Mutations in a minibinder against a bacterial virulence factor domain-containing protein

The starting design was a 94-residue helical minibinder modelled against a bacterial virulence factor domain-containing protein. All structures were computed rather than measured, as was each verdict on whether binding rose, fell or held.

Target sequence: MATYQILYWGHLPMRVRATDINGQKYAELSPRFMEAMNRASKLHGMDGTVMFRWGPPQEREGTAEEVLAQVIKELDEKFPDEIPLTPPEE

Starting binder: SSELAKELLEIDRNKKYKTDDELVAAVRKLVRKHGLSAKELKRIAAEAFRRAGAYASLVNSSENAVEEPDEEDGDEAIDDVLEILRVMFKAARQ

In silico complex, binder last:
Amino acid sequence: MATYQILYWGHLPMRVRATDINGQKYAELSPRFMEAMNRASKLHGMDGTVMFRWGPPQEREGTAEEVLAQVIKELDEKFPDEIPLTPPEE
Amino acid sequence: SSELAKELLEIDRNKKYKTDDELVAAVRKLVRKHGLSAKELKRIAAEAFRRAGAYASLVNSSENAVEEPDEEDGDEAIDDVLEILRVMFKAARQ
């Protein structure tokens, strides 16, 4: 059993952390997410720091390492290969 | 403050810090030296990266009153911000 959280920039996942009895581990998403963040920040002039937020803690069966791999795969499959630029506020 | 943002930029630019863990450890020392809260660290980070020109913009954004609705106390809140900085350092060093 592990508890995990996703670090978001806007709607884009950037990192995942998972904690189990043996400790806490981290994993990064595909580079395309950071590249999308960089493009959106430059194009819209957004303050990149204010877009970061940690999502709510969630629990999942498995070790921290197993849960990280599962969550990374699910997030990677949820987004297209070419991530659209984040629109500014409406 | 603007001096603290300059100190943070100096950590980012210092080539002796070769891994993300070393950079984060250096920032944690800065936090202890100045008694920074998580909110203060986040604000200083935003100013530091804005000054570095990495996110130069034509919009006159925001002013930000750095208004965070939550309370942020303790080492866990600092750790949350340090992981944000890890991402920002990686993005800036590309």
């Amino acid at each position: 059993m592990a508890t995990y959280q996703i670090l978001y920039w806007g709607h884009l996942p950037m990192r995942v952390r998972a904690t189990d009895i043996n400790g806490q581990k981290y994993a990064e998403l595909s580079p395309r997410f950071m590249e999308a963040m960089n493009r959106a920040s430059k194009l819209h002039g957004m303050d990149g720091t204010v877009m970061f937020r940690w999502g709510p803690p969630q629990e999942r069966e498995g070790t921290a390492e197993e849960v990280l791999a599962q969550v990374i795969k699910e997030l990677d499959e949820k987004f297209p290969d070419e991530i659209p630029l984040t629109p500014p506020e409406e | 403050s603007s001096e603290l943002a300059k100190e943070l930029l100096e950590i980012d630019r210092n080539k002796k810090y070769k891994t993300d863990d070393e950079l984060v450890a250096a920032v944690r020392k800065l936090v202890r030296k100045h008694g920074l809260s998580a909110k203060e660290l986040k604000r200083i980070a935003a100013e530091a990266f804005r000054r570095a020109g990495a996110y130069a913009s034509l919009v006159n954004s925001s002013e930000n009153a750095v208004e965070e609705p939550d309370e942020e106390d303790g080492d866990e809140a600092i750790d949350d911000v340090l992981e944000i900085l890890r991402v920002m350092f990686k993005a800036a060093r590309q």

The binder's fifth helix lay across the target's strands. Binder Ile84, Val87 and Met88 gathered around target Phe52, while binder Asp80, Glu83 and Lys90 formed salt bridges with target Arg17, Arg15 and Glu28, respectively. Each candidate was compared with the reference, the best design up to that point. Below, residues belong to the binder unless marked as the target's.

1. With Glu76Lys, the binder was predicted to bind more tightly, and the candidate became the reference. Neither side chain at this fifth-helix position touched the target steadily, and Met88 lost contact with target Thr49. The contacts did not explain the gain.

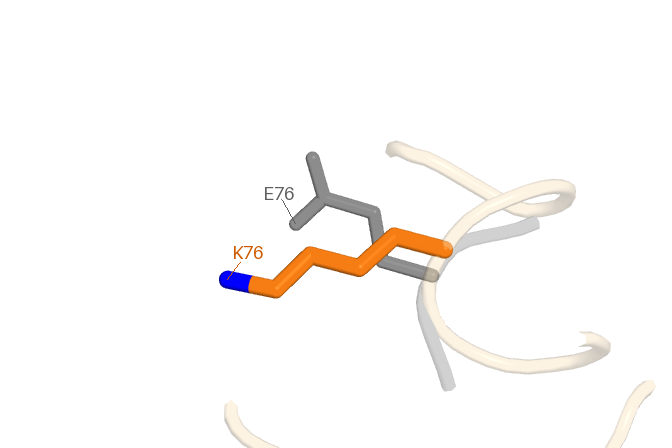
Glu76Lys, with the old side chain gray and the new one orange; target residues, blue in the close-ups, are too distant to appear here. Each close-up shows one of several predicted models, with close polar atoms joined by dashes; the description keeps to bonds found in a majority of the models.

2. Ala56Leu was judged neutral for predicted binding and was not kept. In the fourth helix, alanine had only grazed target Met46. Leucine reached target Trp9, Met37 and Ser41 in a shifted pose, without net benefit.

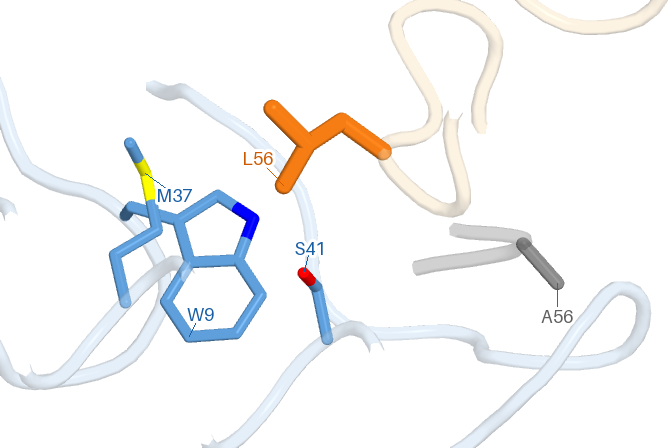
Ala56Leu with target Trp9, Met37 and Ser41, the old binder overlaid on the new pose.

3. For predicted binding, Asp80Gly with Lys90Thr was harmful, and both were discarded. Gly80 retained the backbone hydrogen bond to target Trp54 but lost the packing against it and the salt bridge to target Arg17. Thr90 still met target Met34 but could not pair with target Glu28. Either lost charge pair could have been responsible.

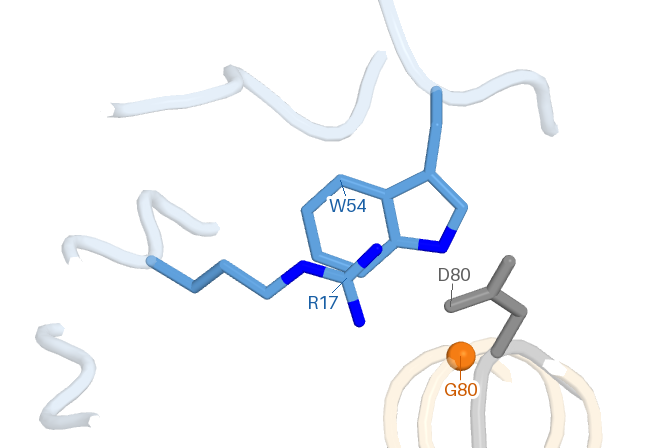
Asp80Gly with target Arg17 and Trp54.

4. With Tyr55Pro and Ala56Leu, modelled binding was about as tight, and the reference stood. The pose shifted, and proline in the loop kept tyrosine's contact with target Ser41 but not target Lys42. Leu56 merely brushed the target.

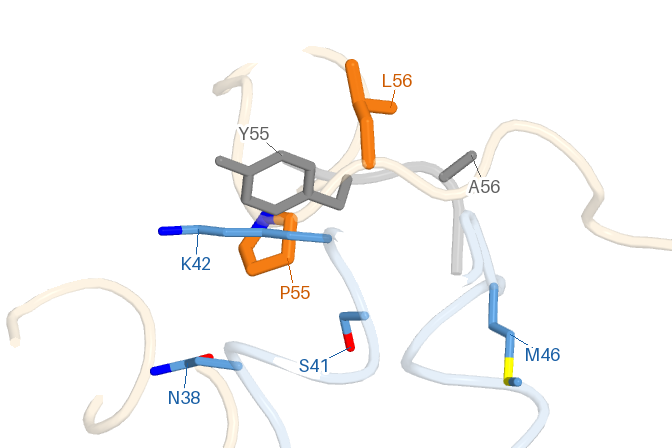
Tyr55Pro and Ala56Leu with target Asn38, Ser41, Lys42 and Met46.

5. Lys15Pro with Ala56Leu counted as neutral in the predictions and was set aside. Loop position 15 stayed clear of the target, and this time Leu56 also lacked a steady partner. Its varying contacts suggested that it had no well-defined pocket.

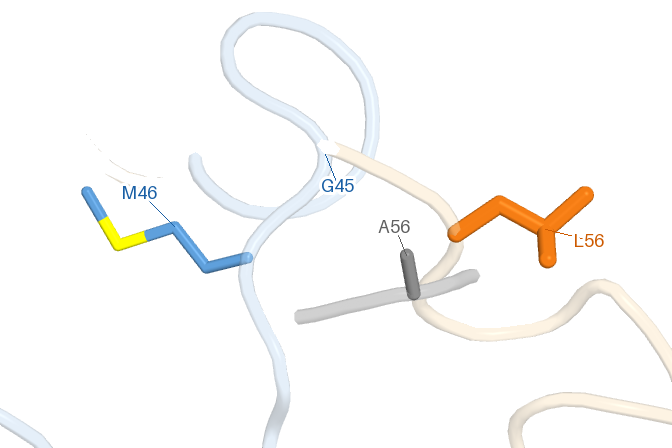
Ala56Leu with target Gly45 and Met46.

6. For predicted binding, Asp20Arg was severely harmful and was dropped. Aspartate in the second helix had sat near the like-charged target Glu28, yet reversing its charge left no reliable pose. Repulsion from nearby target Arg17 was possible, but there were no dependable contacts to confirm it.

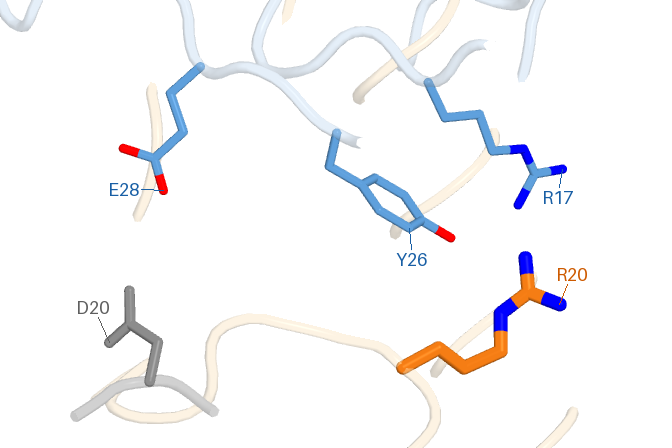
Asp20Arg overlaid on the earlier pose, with target Arg17, Tyr26 and Glu28.

7. With Asn60Arg and Ala91Ser, the binder was expected to bind about as tightly, so neither was adopted. Ser91 preserved alanine's packing on target Met34 and added a hydrogen bond to target Asn38. Arg60 lost asparagine's faint contact with target Met46 and Gly48.

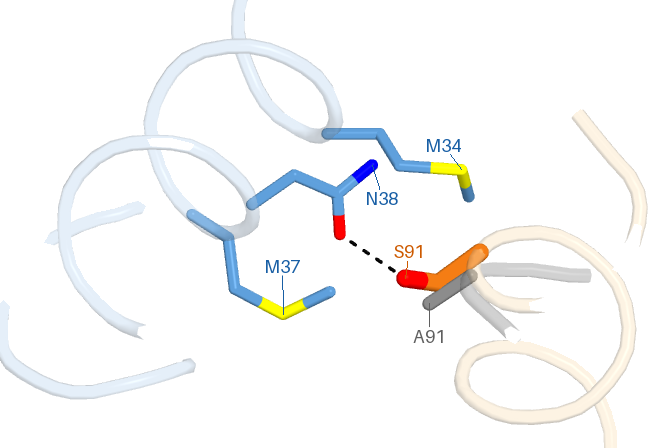
Ala91Ser with target Met34, Met37 and Asn38.

8. Tyr55Pro with Ala91Ser was a major winner for predicted binding and became the reference. Pro55 lay against target Ser41 and Lys42, as tyrosine had, while Ser91 exchanged packing on target Met34 for a hydrogen bond to target Asn38. The fourth helix also engaged: Ser57 hydrogen-bonded to the backbone of target Ser41, and Leu58 and Ser61 met target Trp9. Proline's rigidity may have helped seat that helix, but each mutation had appeared in a neutral pair, so neither could be credited alone.

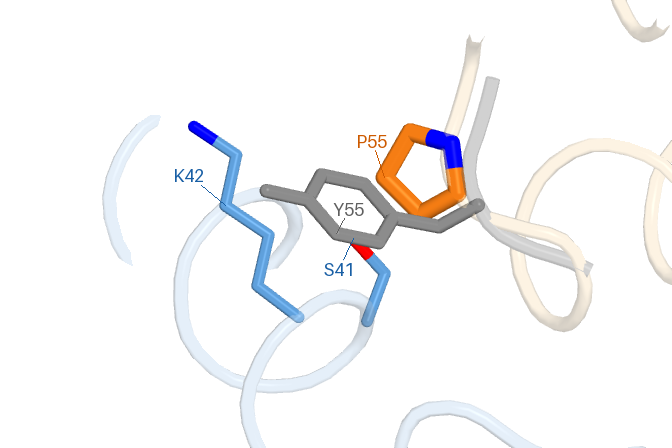
Tyr55Pro with target Ser41 and Lys42.

9. For computed binding, Ile84Leu with Gln94Asn was detrimental, and the reference was unchanged. Leu84 kept target Phe52 but lost target Leu7, and the shorter Asn94 at the chain's end lost the hydrogen bond to target Asn38. Both mutations conserved chemistry, which suggested that shape or reach mattered.

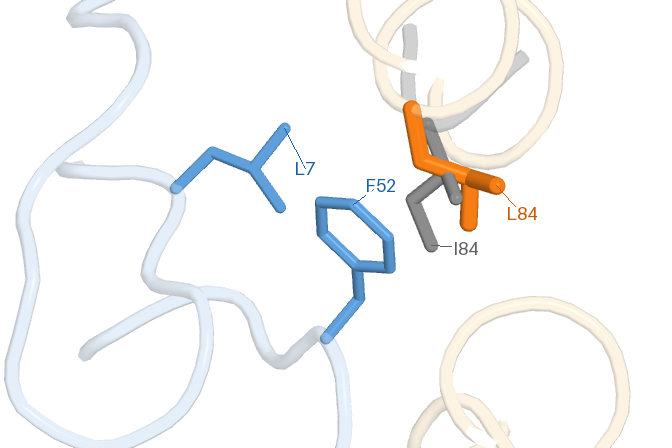
Ile84Leu with target Leu7 and Phe52.

10. With Glu83Met, predicted binding was much weaker, and the candidate was rejected. Methionine packed against target Tyr26 and Trp54 but gave up the salt bridge to target Arg15. Asp20 paired with that arginine instead, while Ser61 lost its backbone hydrogen bond to target Phe52. Nonpolar packing apparently could not replace the carboxylate.

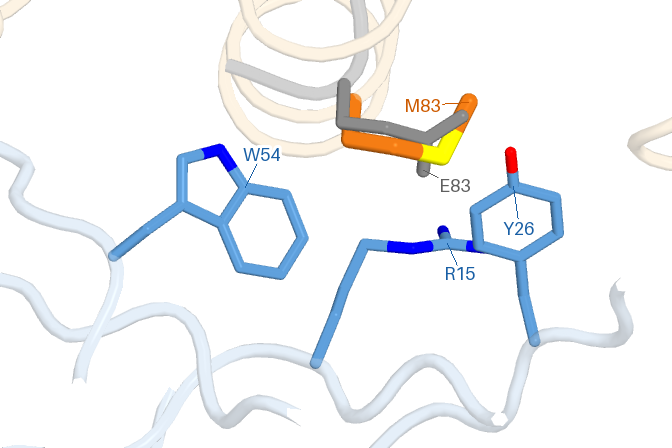
Glu83Met with target Arg15, Tyr26 and Trp54.

11. Ser61Tyr was a loser for modelled binding and was not retained. Serine had hydrogen-bonded to target Trp9, rested against target Met51 and paired backbones with target Phe52. Tyrosine barely reached the target, and Ser62, Ala65 and Val66 also lost their hold on target Phe52. The ring was probably too bulky for this close approach.

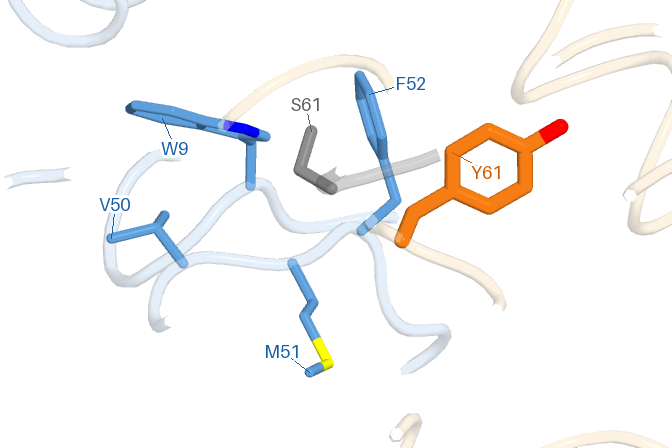
Ser61Tyr with target Trp9, Val50, Met51 and Phe52.

12. For predicted binding, Leu58Gly with Ala65Val was very damaging, and neither was kept. Glycine gave up leucine's packing on target Trp9 and Met37, and valine in the following loop lost alanine's contact with target Phe52. The pose shifted, detaching Pro55 and Ser57 from target Ser41, consistent with the loss of a hydrophobic anchor.

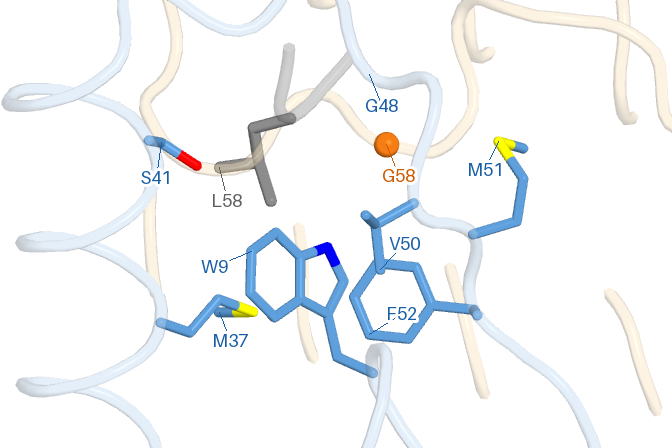
Leu58Gly with target Trp9, Met37, Ser41 and Phe52.

13. With Leu58Ile and Gln94Trp, the binder was predicted to bind less tightly, and the reference stood. Isoleucine touched target Met37 and Ser41 but missed target Trp9. Trp94 forfeited the hydrogen bond to target Asn38 and found no stable replacement.

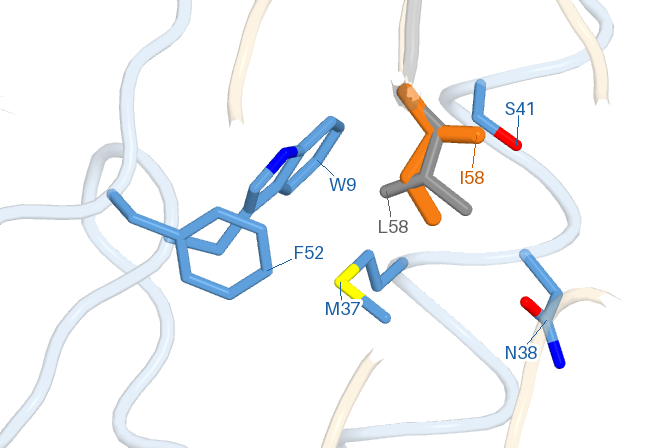
Leu58Ile with target Trp9, Met37 and Ser41.

14. Leu58Val with Ser62Thr counted as a loss in predicted binding and was discarded. Valine left target Trp9 and Met37 and only skimmed target Ser41, while Thr62 loosened serine's contact with target Phe52. Side chains branched next to the backbone may have fitted this helix poorly.

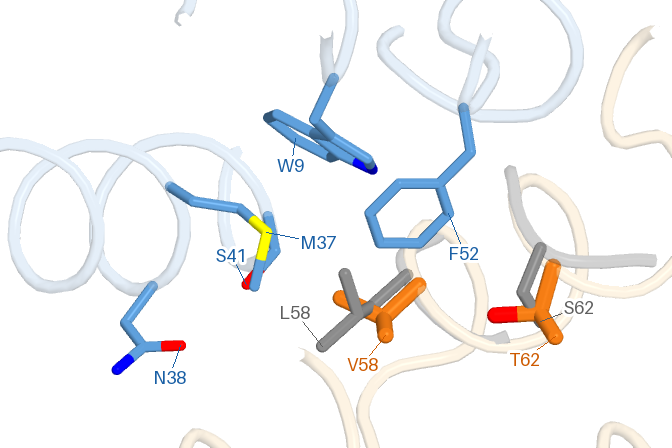
Leu58Val and Ser62Thr with target Trp9, Met37, Ser41 and Phe52.

15. For modelled binding, Val87Asp with Lys90Met was severely harmful and was dropped. No credible pose remained. Val87 had nestled among target Met14, Arg15, Met37 and Phe52, a largely nonpolar site where burying a charge would probably be costly. Methionine also removed the charge that had paired with target Glu28.

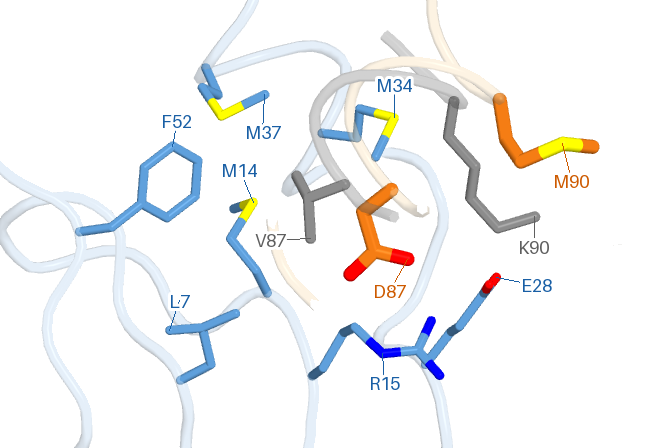
Val87Asp and Lys90Met overlaid on the earlier pose, with target Met14, Arg15, Glu28, Met34, Met37 and Phe52.

16. With Leu30Phe and Lys90Arg, predicted binding was tighter, and the candidate became the reference. Position 30, in the second helix, made no steady target contact either way. Arg90 kept the salt bridge to target Glu28 and packing on target Met34, although it lay near the like-charged target Arg15. Asp20 no longer sat close to target Glu28, which may have eased repulsion.

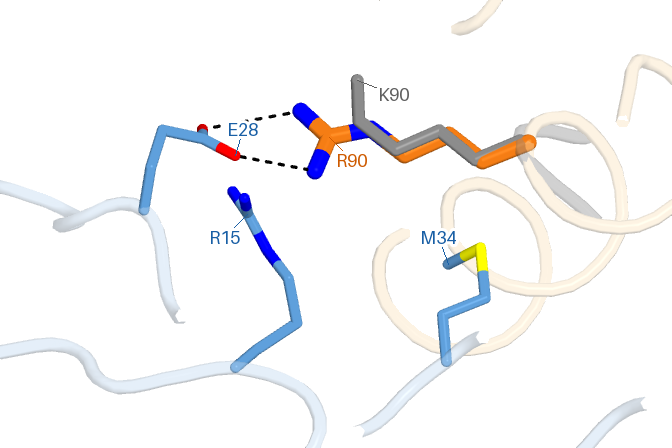
Lys90Arg with target Arg15, Glu28 and Met34.

17. Glu83Ile with Arg86Tyr was a heavy loser for predicted binding and was rejected. Tyr86 replaced an unfavorable approach to target Arg15 with packing and hydrogen-bonded to target Glu28. However, Ile83 lost the salt bridge to target Arg15, and Ser91 lost its bond to target Asn38. As with Glu83Met, the missing carboxylate was a likely cause.

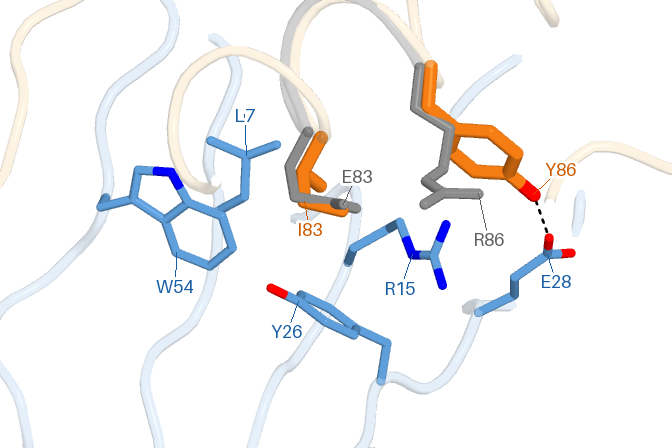
Glu83Ile and Arg86Tyr with target Arg15, Tyr26, Glu28 and Trp54.

18. For computed binding, Thr19Ser with Arg90Lys was unfavorable, and neither was adopted. Loop position 19 remained off the interface. Lysine still bridged to target Glu28, but Asp20 again approached that acid. This supported arginine at position 90, although the accompanying mutation prevented firm attribution.

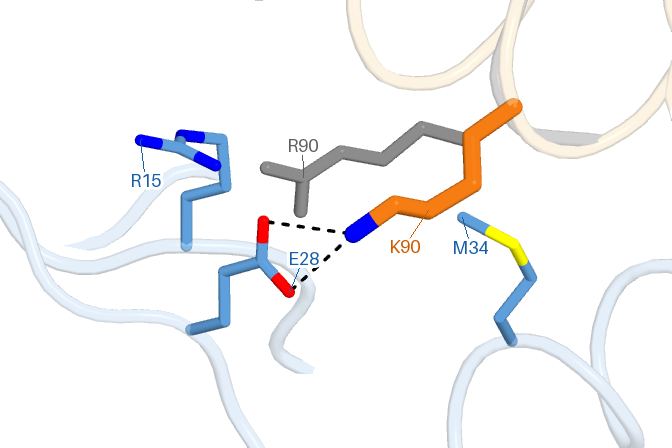
Arg90Lys with target Arg15, Glu28 and Met34.

19. With Leu58Arg and Val66Pro, the binder was expected to bind far less tightly, and the reference stood. Arginine left target Trp9, Met37 and Ser41 for target Gly45 as the pose shifted. Proline, which has no backbone amide hydrogen, lost valine's backbone bond to target Phe52 and its packing on target Met51 and Arg53. Ser57 and Ser61 also lost hydrogen bonds.

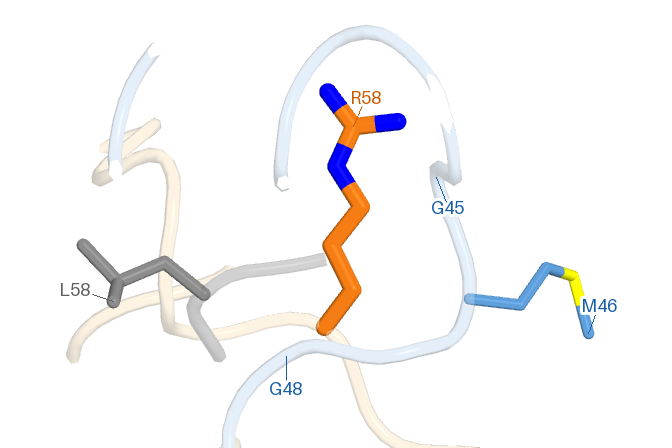
Leu58Arg with target Gly45, Met46 and Gly48, the old binder overlaid on the new pose.

The best design was candidate 16, carrying Leu30Phe, Tyr55Pro, Glu76Lys, Lys90Arg and Ala91Ser. It had a confidently modelled interface and far better predicted binding than the start.

Final binder: SSELAKELLEIDRNKKYKTDDELVAAVRKFVRKHGLSAKELKRIAAEAFRRAGAPASLVNSSENAVEEPDEEDGDKAIDDVLEILRVMFRSARQ

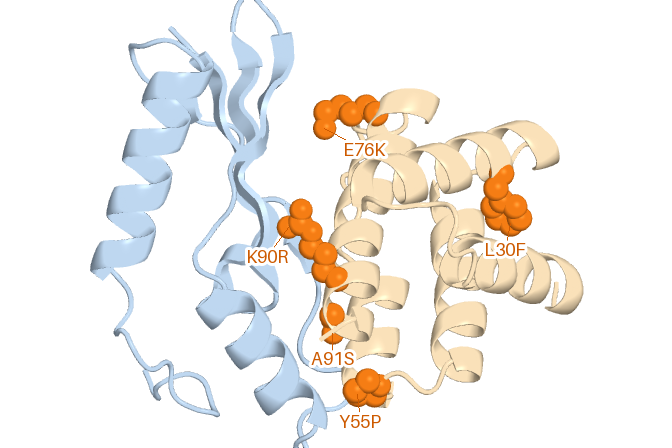
The final complex, with the target pale blue, the binder pale orange and the mutated side chains as orange spheres.

The predictions favored a hydrophobic center, with Ile84, Val87 and Met88 against target Phe52 and Leu58 against target Trp9 and Met37. Beside it, they favored a small Ser61 and backbone pairing of Ser61 and Val66 with target Phe52. At the rim, they favored acids at 80 and 83 for target Arg17 and Arg15, and a base at 90, probably arginine, for target Glu28. Pro55 and Ser91 were favored together, with Ser91 and Gln94 hydrogen-bonding to target Asn38. Lys76 helped for reasons the contacts did not reveal.

The clearest changes to avoid were arginine at 20, a bulky ring at 61 and loss of the acid at 83. On evidence from paired mutations only, the predictions also disfavored replacing Leu58, proline at 66 and a buried charge at 87.